# A minibinder for the soluble lytic murein transglycosylase-like protein of Burkholderiales

Target sequence: MNRISLIAFSGAIATAAAHAQPALNARPETVHTPNTCLLQAASYHGVNPLILRAIVYHESRDNPNLVLRNTNGTEDLGLAGLNTVHLAELARYGIRREQLLDGCVNMYVAAWHLRKQVSQYGNTWTAVGSYHSKTPVHRDRYAKQIYDVLLAWRAVP

Starting binder: MSDYFEYEESGSPGQMFFAVLMRMKAMIDSGELASMSPEEQAEVKADFERKTNELLRRIQAAQ

Predicted structure:
Amino acid sequence: MNRISLIAFSGAIATAAAHAQPALNARPETVHTPNTCLLQAASYHGVNPLILRAIVYHESRDNPNLVLRNTNGTEDLGLAGLNTVHLAELARYGIRREQLLDGCVNMYVAAWHLRKQVSQYGNTWTAVGSYHSKTPVHRDRYAKQIYDVLLAWRAVP
Amino acid sequence: MSDYFEYEESGSPGQMFFAVLMRMKAMIDSGELASMSPEEQAEVKADFERKTNELLRRIQAAQ
């Protein structure tokens, strides 16, 4: 199943423009609260805000200061668990490691990263899983974890 | 008190959370938020943050 099947999500994606990935140099200069920045980033990069919101909950439980060290020497940083492997690419936008602990910067970079997956795989659960890993077993497990977050939110009384 | 985000109180905290998110996104995407005065925009954003943070706490407490 390569498409996101939840009715509520597919209806909201009419804003996705199939074009070149936007530059990150347009990130906001003002401090915003994480939920507002999440929606602004999702709109800016043309990604599903509910998927992005579930990624944040799954990765950090909404902790902007989270730092997780990986066995390969990389780190997962902040609200959306952004891996330091991205820092080489992010440097051309003036984004350094410390800035990934800023909630709003983290949201814009996360939306940018998800947009790349959606551009490659379409609006599918494969794209969601690829946010975490391109390896099929890890990719598909991650996609299910995000799906389960969204499902649990609907089931909570 | 500002009340820019109404929802069905009979819904689950998760359903209410989704409704608030989608209403704010609609205001952003339509230009409705950008058409407001800076003071009104700040009030809408503050109300959005208060409601979403409260609903997230209720979701987390129920899990």
């Amino acid at each position: 199943m390569n498409r996101i099947s939840l009715i509520a999500f597919s209806g909201a994606i009419a804003t996705a423009a199939a074009h070149a990935q936007p530059a990150l140099n347009a990130r906001p200069e003002t401090v915003h609260t994480p939920n507002t920045c999440l929606l602004q980033a999702a709109s800016y990069h043309g990604v599903n805000p509910l998927i992005l919101r579930a990624i944040v909950y799954h990765e950090s439980r909404d902790n902007p200061n989270l730092v997780l060290r990986n066995t390969n020497g990389t780190e997962d940083l902040g609200l959306a668990g952004l891996n330091t492997v991205h820092l080489a690419e992010l440097a051309r936008y003036g984004i350094r490691r410390e800035q990934l602990l800023d909630g709003c910067v983290n949201m814009y970079v996360a939306a940018w990263h998800l947009r790349k997956q959606v551009s490659q795989y379409g609006n599918t659960w494969t794209a969601v899983g690829s946010y975490h890993s391109k390896t099929p077993v890890h990719r598909d497990r991650y996609a299910k974890q995000i799906y389960d977050v969204l499902l649990a939110w609907r089931a909570v009384p | 008190m500002s009340d820019y985000f109404e929802y069905e109180e009979s819904g689950s905290p998760g359903q209410m959370f989704f409704a608030v998110l989608m209403r704010m996104k609609a205001m952003i995407d339509s230009g409705e938020l950008a058409s407001m005065s800076p003071e009104e925009q700040a009030e809408v954003k503050a109300d959005f943050e208060r409601k979403t943070n409260e609903l997230l706490r209720r979701i987390q407490a129920a899990q």

All structures and binding effects described here were predicted by computation, and none is an experimental finding.

## The faces opposite target Ser43, Pro49 and Leu50

The first variant was D29N/K45A. Asp29, on the binder's first helix, hydrogen-bonded to target Ser43, and Lys45, on its second helix, lay against target Thr36. On the matter of D29N/K45A, predicted binding suffered badly. The binder could no longer be placed with confidence, and the starting design remained the current lead. Losing the aspartate's charge may have weakened its hydrogen bond, or alanine may have been too short to reach Thr36.

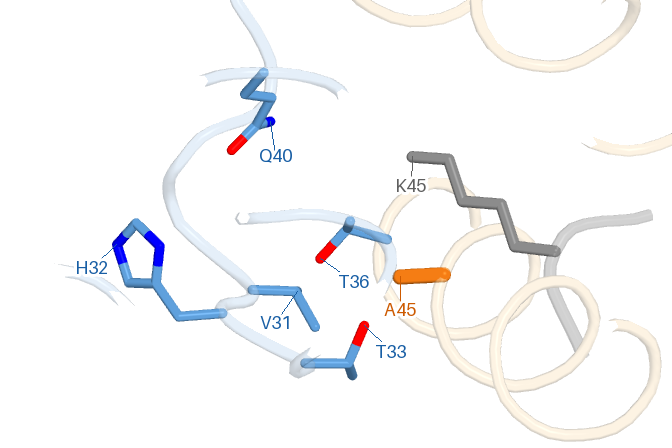
Close-up of K45A near target Thr33, Thr36 and Gln40, with the old side chain gray, the new one orange and target residues blue. Throughout, dashed lines are the polar contacts of just the one model drawn; the description keeps to bonds found in a majority of the models.

K25T/L56E also changed both helices. Binder Lys25 rested on target Pro49, while Leu56 only grazed target Arg53 and Asp62. Binding was predicted to go down with this pair, which was dropped. No reliable binding mode emerged. Threonine lacks the long aliphatic stem that lysine can lay over a proline ring, and glutamate may have put a charge too near Asp62. Either could have been responsible.

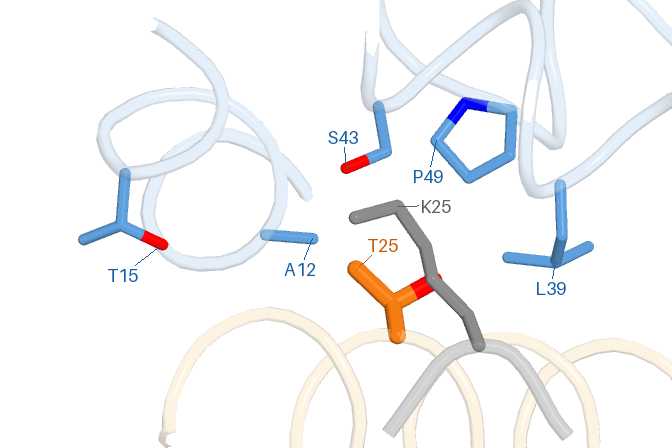
Close-up of K25T with target Leu39, Ser43 and Pro49.

M22F replaced a first-helix methionine that touched target Leu50. The binder carrying it was predicted to underperform the current lead and was set aside. Its position on the target was uncertain, so contacts offered no explanation. A rigid ring may have been hard to fit in this setting, one turn from the binder's bulky Phe18.

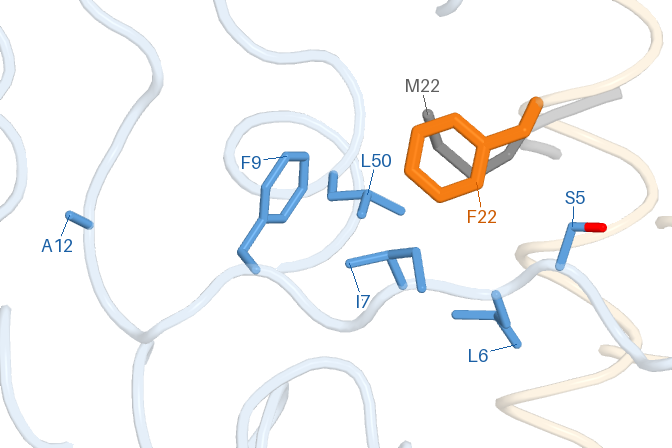
Close-up of M22F with target Leu6, Ile7, Phe9 and Leu50.

## Around target Asn35, Arg53 and Trp153

F18A/F48M replaced a phenylalanine on each helix. Binder Phe18 contacted target Leu50, Leu150, Trp153 and Arg154, and Phe48 covered target Asn35, Thr36 and Leu39. With F18A/F48M, the modelled association improved greatly, and this variant became the current lead.

Ala18 touched only Leu50, while Met48 kept the partners of the ring it replaced. Along the binder's first helix, Leu21 gained contact with target Asn35, Met22 with Pro49 and Lys25 with Ala42. Less bulk probably let the helices settle more closely, although neither replacement could be credited alone.

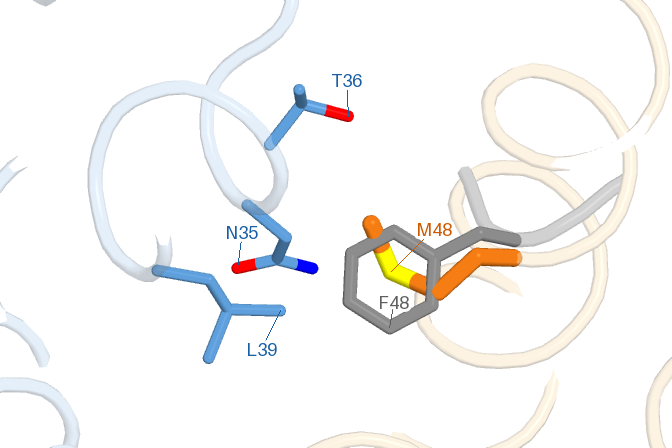
Close-up of F48M with target Asn35, Thr36 and Leu39.

Next came L21I/E49D. Binder Leu21 sat among target Asn35, Leu39, Leu50 and Arg53. Glu49, on the second helix, lay against target Thr33 and Asn35 and hydrogen-bonded to the Asn35 backbone and to both backbone and side chain of Thr36. The prediction for L21I/E49D against the target was strongly unfavorable, and the pair was not kept.

Ile21 touched Leu39, Pro49 and Leu50 but lost Asn35 and Arg53. Asp49 held only Thr36. The binder's Asn53 gained a hydrogen bond to Asn35, while Met48 lost that partner and Leu56 left target Tyr57. A shorter acid and a β-branched side chain seemed to have shifted the fit.

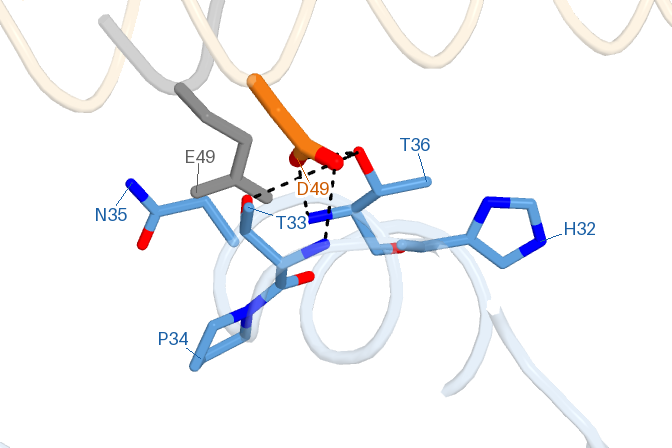
Close-up of E49D with target Thr33, Pro34, Asn35 and Thr36.

Q15Y/E49V altered binder Gln15, which touched target Arg154 and shared a backbone hydrogen bond with Trp153, along with Glu49 and its bonds to target Asn35 and Thr36. Relative to the current lead, the pair greatly weakened the predicted association and was discarded. No dependable arrangement was found. Valine's side chain cannot accept hydrogen bonds, a likely cause, though the tyrosine may have contributed.

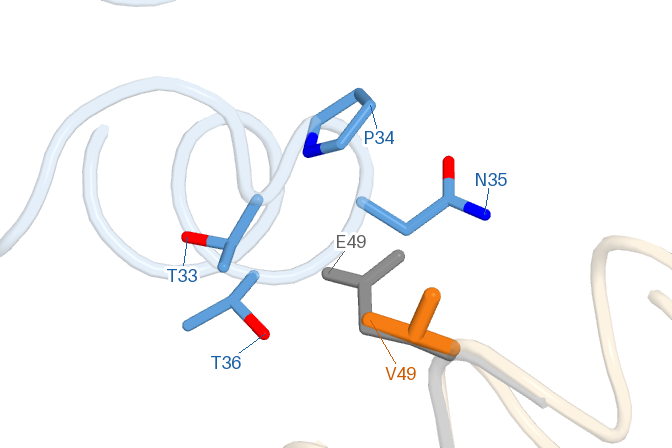
Close-up of E49V with target Thr33, Asn35 and Thr36, the variant laid onto the earlier design's pose.

F17Y added a hydroxyl to a first-helix ring that lay against target Arg53 and Trp153. On the matter of F17Y, predicted binding improved, and the replacement joined the current lead.

Tyr17 left Trp153 but stayed against Arg53 and now hydrogen-bonded to it. Binder Ser12 gained a bond to the target's Arg154 backbone, Ile28 reached Ser43, and Leu56 met Trp153. Contacts lapsed between binder Gln15 and Arg154, Leu21 and Asn35, and Met22 and Leu50. Tyrosine probably suited the arginine because it offered both a flat surface and a polar partner.

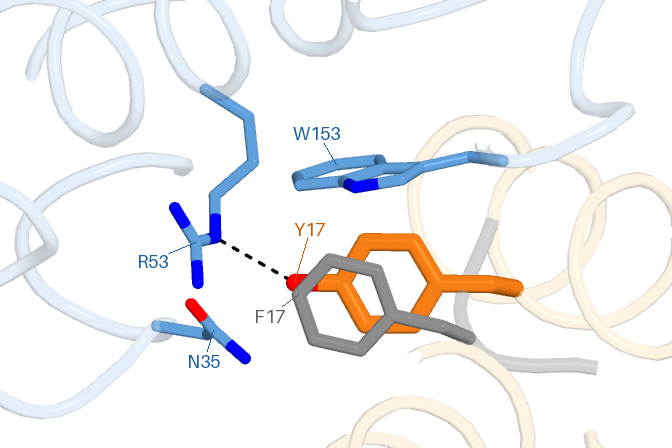
Close-up of F17Y with target Asn35, Arg53 and Trp153.

## The surface spanning target Thr36, Leu39 and Leu50

A18I/I28Y enlarged two residues on the binder's first helix. Ala18 touched target Leu50, and Ile28 fitted against target Leu39, Gln40 and Ser43. Computed binding went down sharply, and neither replacement was carried forward. The complex was too uncertain for its contacts to be read. Added bulk at either site could have held the helix away from the target.

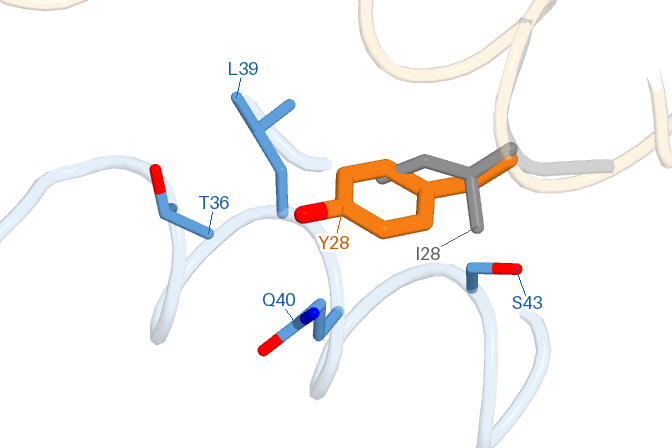
Close-up of I28Y with target Leu39, Gln40 and Ser43, the variant laid onto the earlier design's pose.

E49A trimmed the binder glutamate that now touched target Pro34 and Asn35 and hydrogen-bonded to Asn35 and Thr36. The binder carrying it was predicted to fall far short of the current lead, which stayed unchanged. Ala49 made no consistent contact, and binder Leu56 lost target Trp153. This replacement isolated the glutamate's role. Its carboxylate probably anchored the second helix by accepting hydrogen bonds from the exposed backbone amides at the start of a target helix.

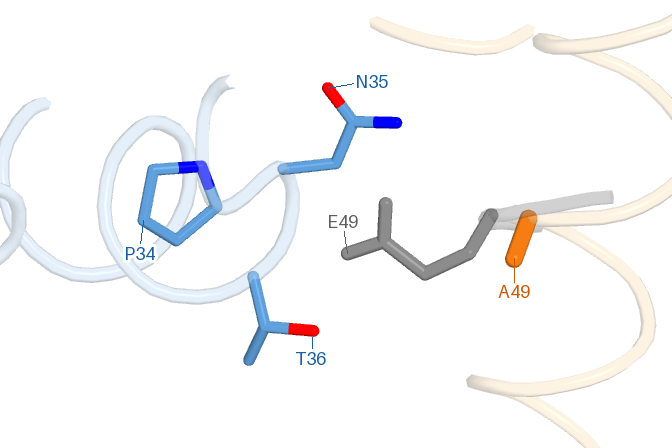
Close-up of E49A with target Pro34, Asn35 and Thr36.

In A18L/L56A, the binder's Ala18, against target Leu50, grew larger, while Leu56, against target Trp153, shrank. With this pair, the modelled association deteriorated severely, and the variant was dropped. It had no well-defined placement. Crowding at position 18 and the loss of nonpolar cover for the tryptophan were both plausible and could not be separated.

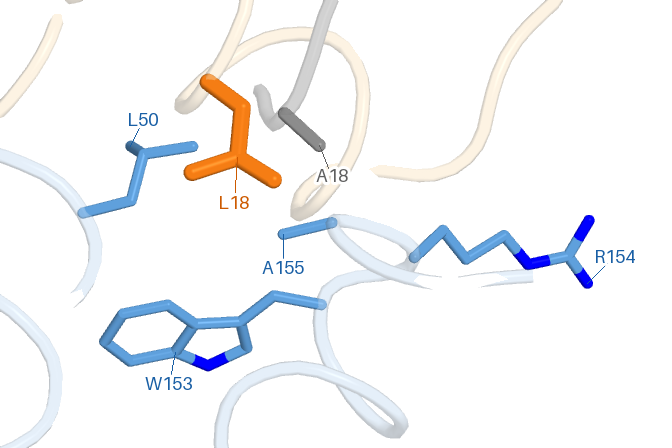
Close-up of A18L with target Leu50, Trp153, Arg154 and Ala155.

M24N put an amide in place of a first-helix methionine that leaned on target Leu39. The predicted effect on binding was highly unfavorable, so Met24 stayed. The variant could not be positioned reliably. Asparagine is shorter, polar and less inclined to form helices, so it probably covered the leucine poorly and may also have unsettled the binder's fold.

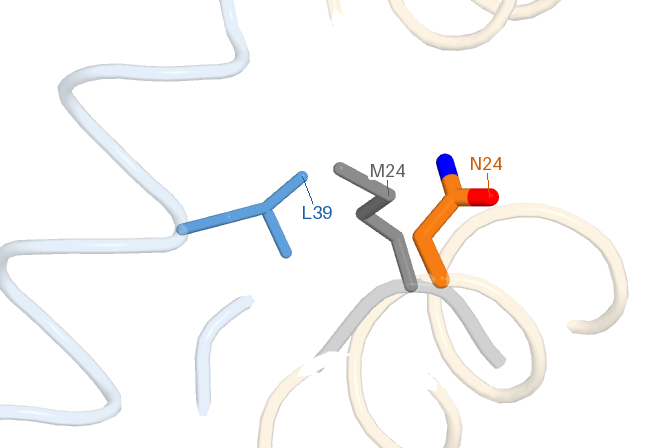
Close-up of M24N with target Leu39, the variant laid onto the earlier design's pose.

L21M/E49D changed binder Leu21, then in contact with target Leu39 and Arg53, and Glu49, still bonded to target Asn35 and Thr36. Relative to the current lead, it weakened the computed association by a wide margin and was not retained. Met21 touched Asn35, Leu39 and Leu50 but not Arg53. Asp49 merely brushed target Thr33. Both aspartate variants had lost hydrogen bonds, suggesting that the acid needed glutamate's reach, though each also changed position 21.

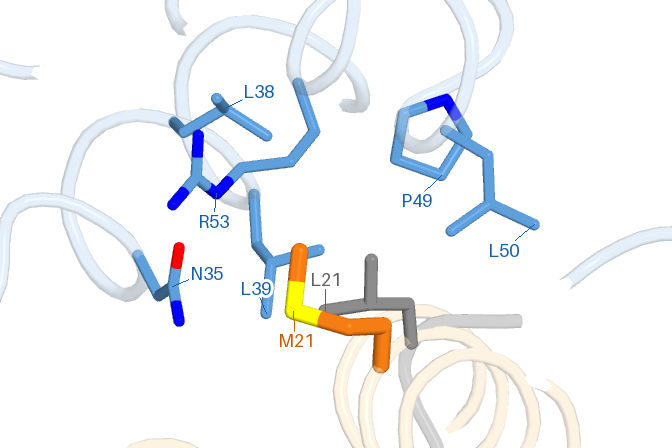
Close-up of L21M with target Asn35, Leu39, Leu50 and Arg53.

## Target Leu50 and the edges of the site

M22F/Q60L involved binder Met22, which now rested on target Pro49, and Gln60, near the end of the second helix, which scarcely reached target Tyr57. On the matter of this pair, predicted binding improved, and it became the current lead.

Phe22 spread across target Asn48, Pro49 and Leu50, Leu60 settled against Tyr57, and binder Lys25 gained target Ser43. Both new side chains offered nonpolar surface to largely nonpolar partners. M22F alone had fared worse in the starting design, so either the intervening replacements, perhaps F18A, had made room for the ring, or Leu60 supplied the gain.

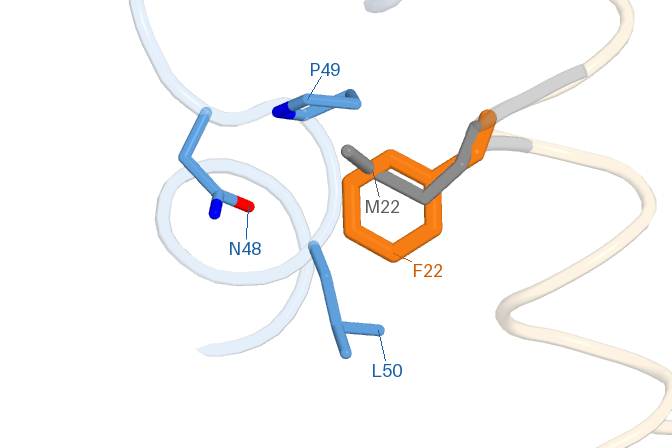
Close-up of M22F with target Asn48, Pro49 and Leu50.

A18V added two methyl groups to the binder alanine facing target Leu50. Binding was predicted to drop steeply, and Ala18 was kept. Val18 retained Leu50 and reached target Ala155, and binder Tyr17 regained Trp153. However, binder Ser12 lost its bond to the Arg154 backbone, and Leu21 lost Leu50 and Arg53. Even modest bulk seemed to displace the helix, in keeping with the poorer predictions for designs with Phe, Ile or Leu here.

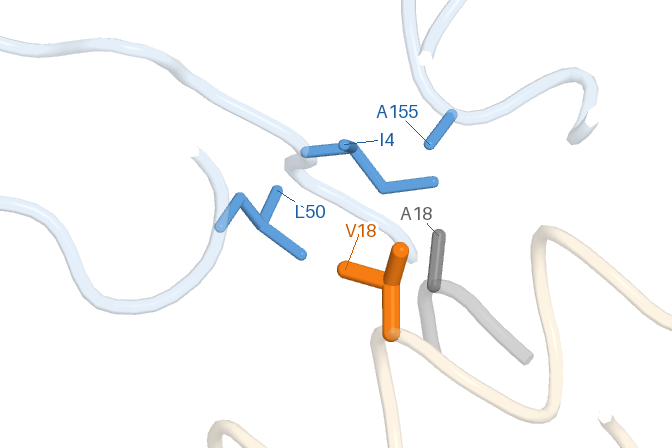
Close-up of A18V with target Ile4, Leu50 and Ala155.

I59D placed an acid where the binder's second-helix isoleucine lay against target Trp153. This variant was predicted to bind far less well than the current lead and was set aside. No trustworthy complex was obtained. A short, charged side chain is costly to remove from water and was probably a poor partner for the indole ring.

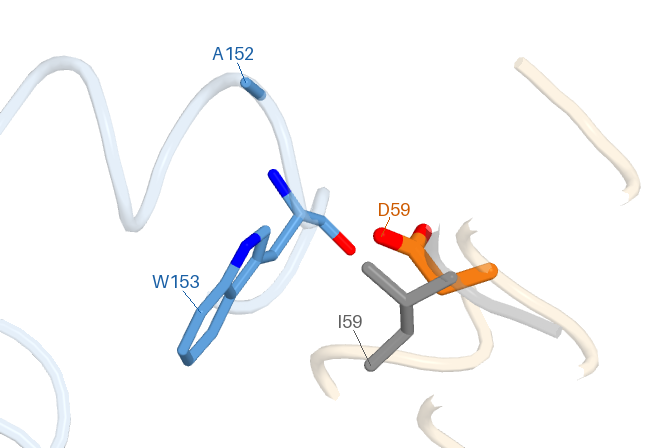
Close-up of I59D with target Ala152 and Trp153, the variant laid onto the earlier design's pose.

E49Y/L56I changed two second-helix residues. Binder Glu49 hydrogen-bonded to target Thr33 and Thr36 and touched Asn35, while Leu56 contacted target Trp153. With E49Y/L56I, the modelled association deteriorated greatly, and the current lead stood. Tyr49 lay against Thr33 and Asn35 without hydrogen-bonding, and Ile56 still touched Trp153. The missing bonds were the likelier cause, although the isoleucine was not tested alone.

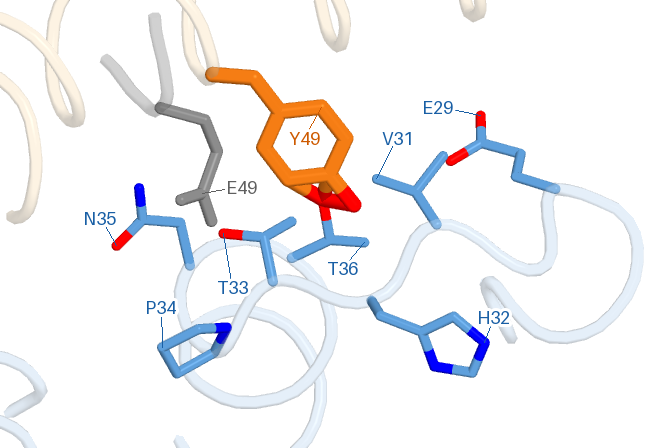
Close-up of E49Y with target Thr33, Pro34, Asn35 and Thr36.

## The interface as a whole

The best design carried F17Y/F18A/M22F/F48M/Q60L. It was predicted to bind far better than the starting binder, with a confidently modelled interface.

Final binder: MSDYFEYEESGSPGQMYAAVLFRMKAMIDSGELASMSPEEQAEVKADMERKTNELLRRILAAQ

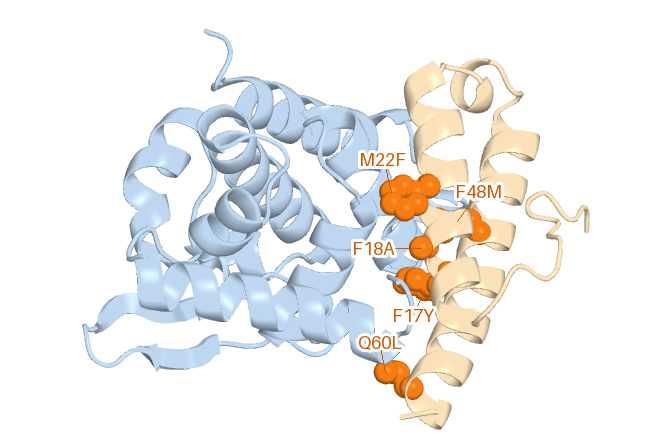
The whole final complex, with the target pale blue, the binder pale orange and side chains that differ from the start as orange spheres.

The predictions favored two polar features in particular. Glutamate at binder position 49 hydrogen-bonded to target Thr33 and Thr36, and tyrosine at 17 paired with target Arg53 and, in the final model, Asn35. Binder Asp29 and Thr52 added bonds to target Ser43 and Asn35, respectively, but were never tested singly.

Elsewhere, the models favored nonpolar side chains of the appropriate size. Binder Leu21, Met24, Ile28 and Met48 surrounded target Leu39, Ala18 and Phe22 met Leu50, and Lys25 lay over Pro49. Binder Leu56 and Ile59 covered target Trp153, with Leu60 against Tyr57. Support for Phe22, Met48 and Leu60 came only from paired replacements.

The predictions argued most clearly against anything larger than alanine at binder position 18, giving up the glutamate at 49, and short polar or charged residues at 24 and 59. Extra contact at one position was of little use when it cost the neighboring residues their fit.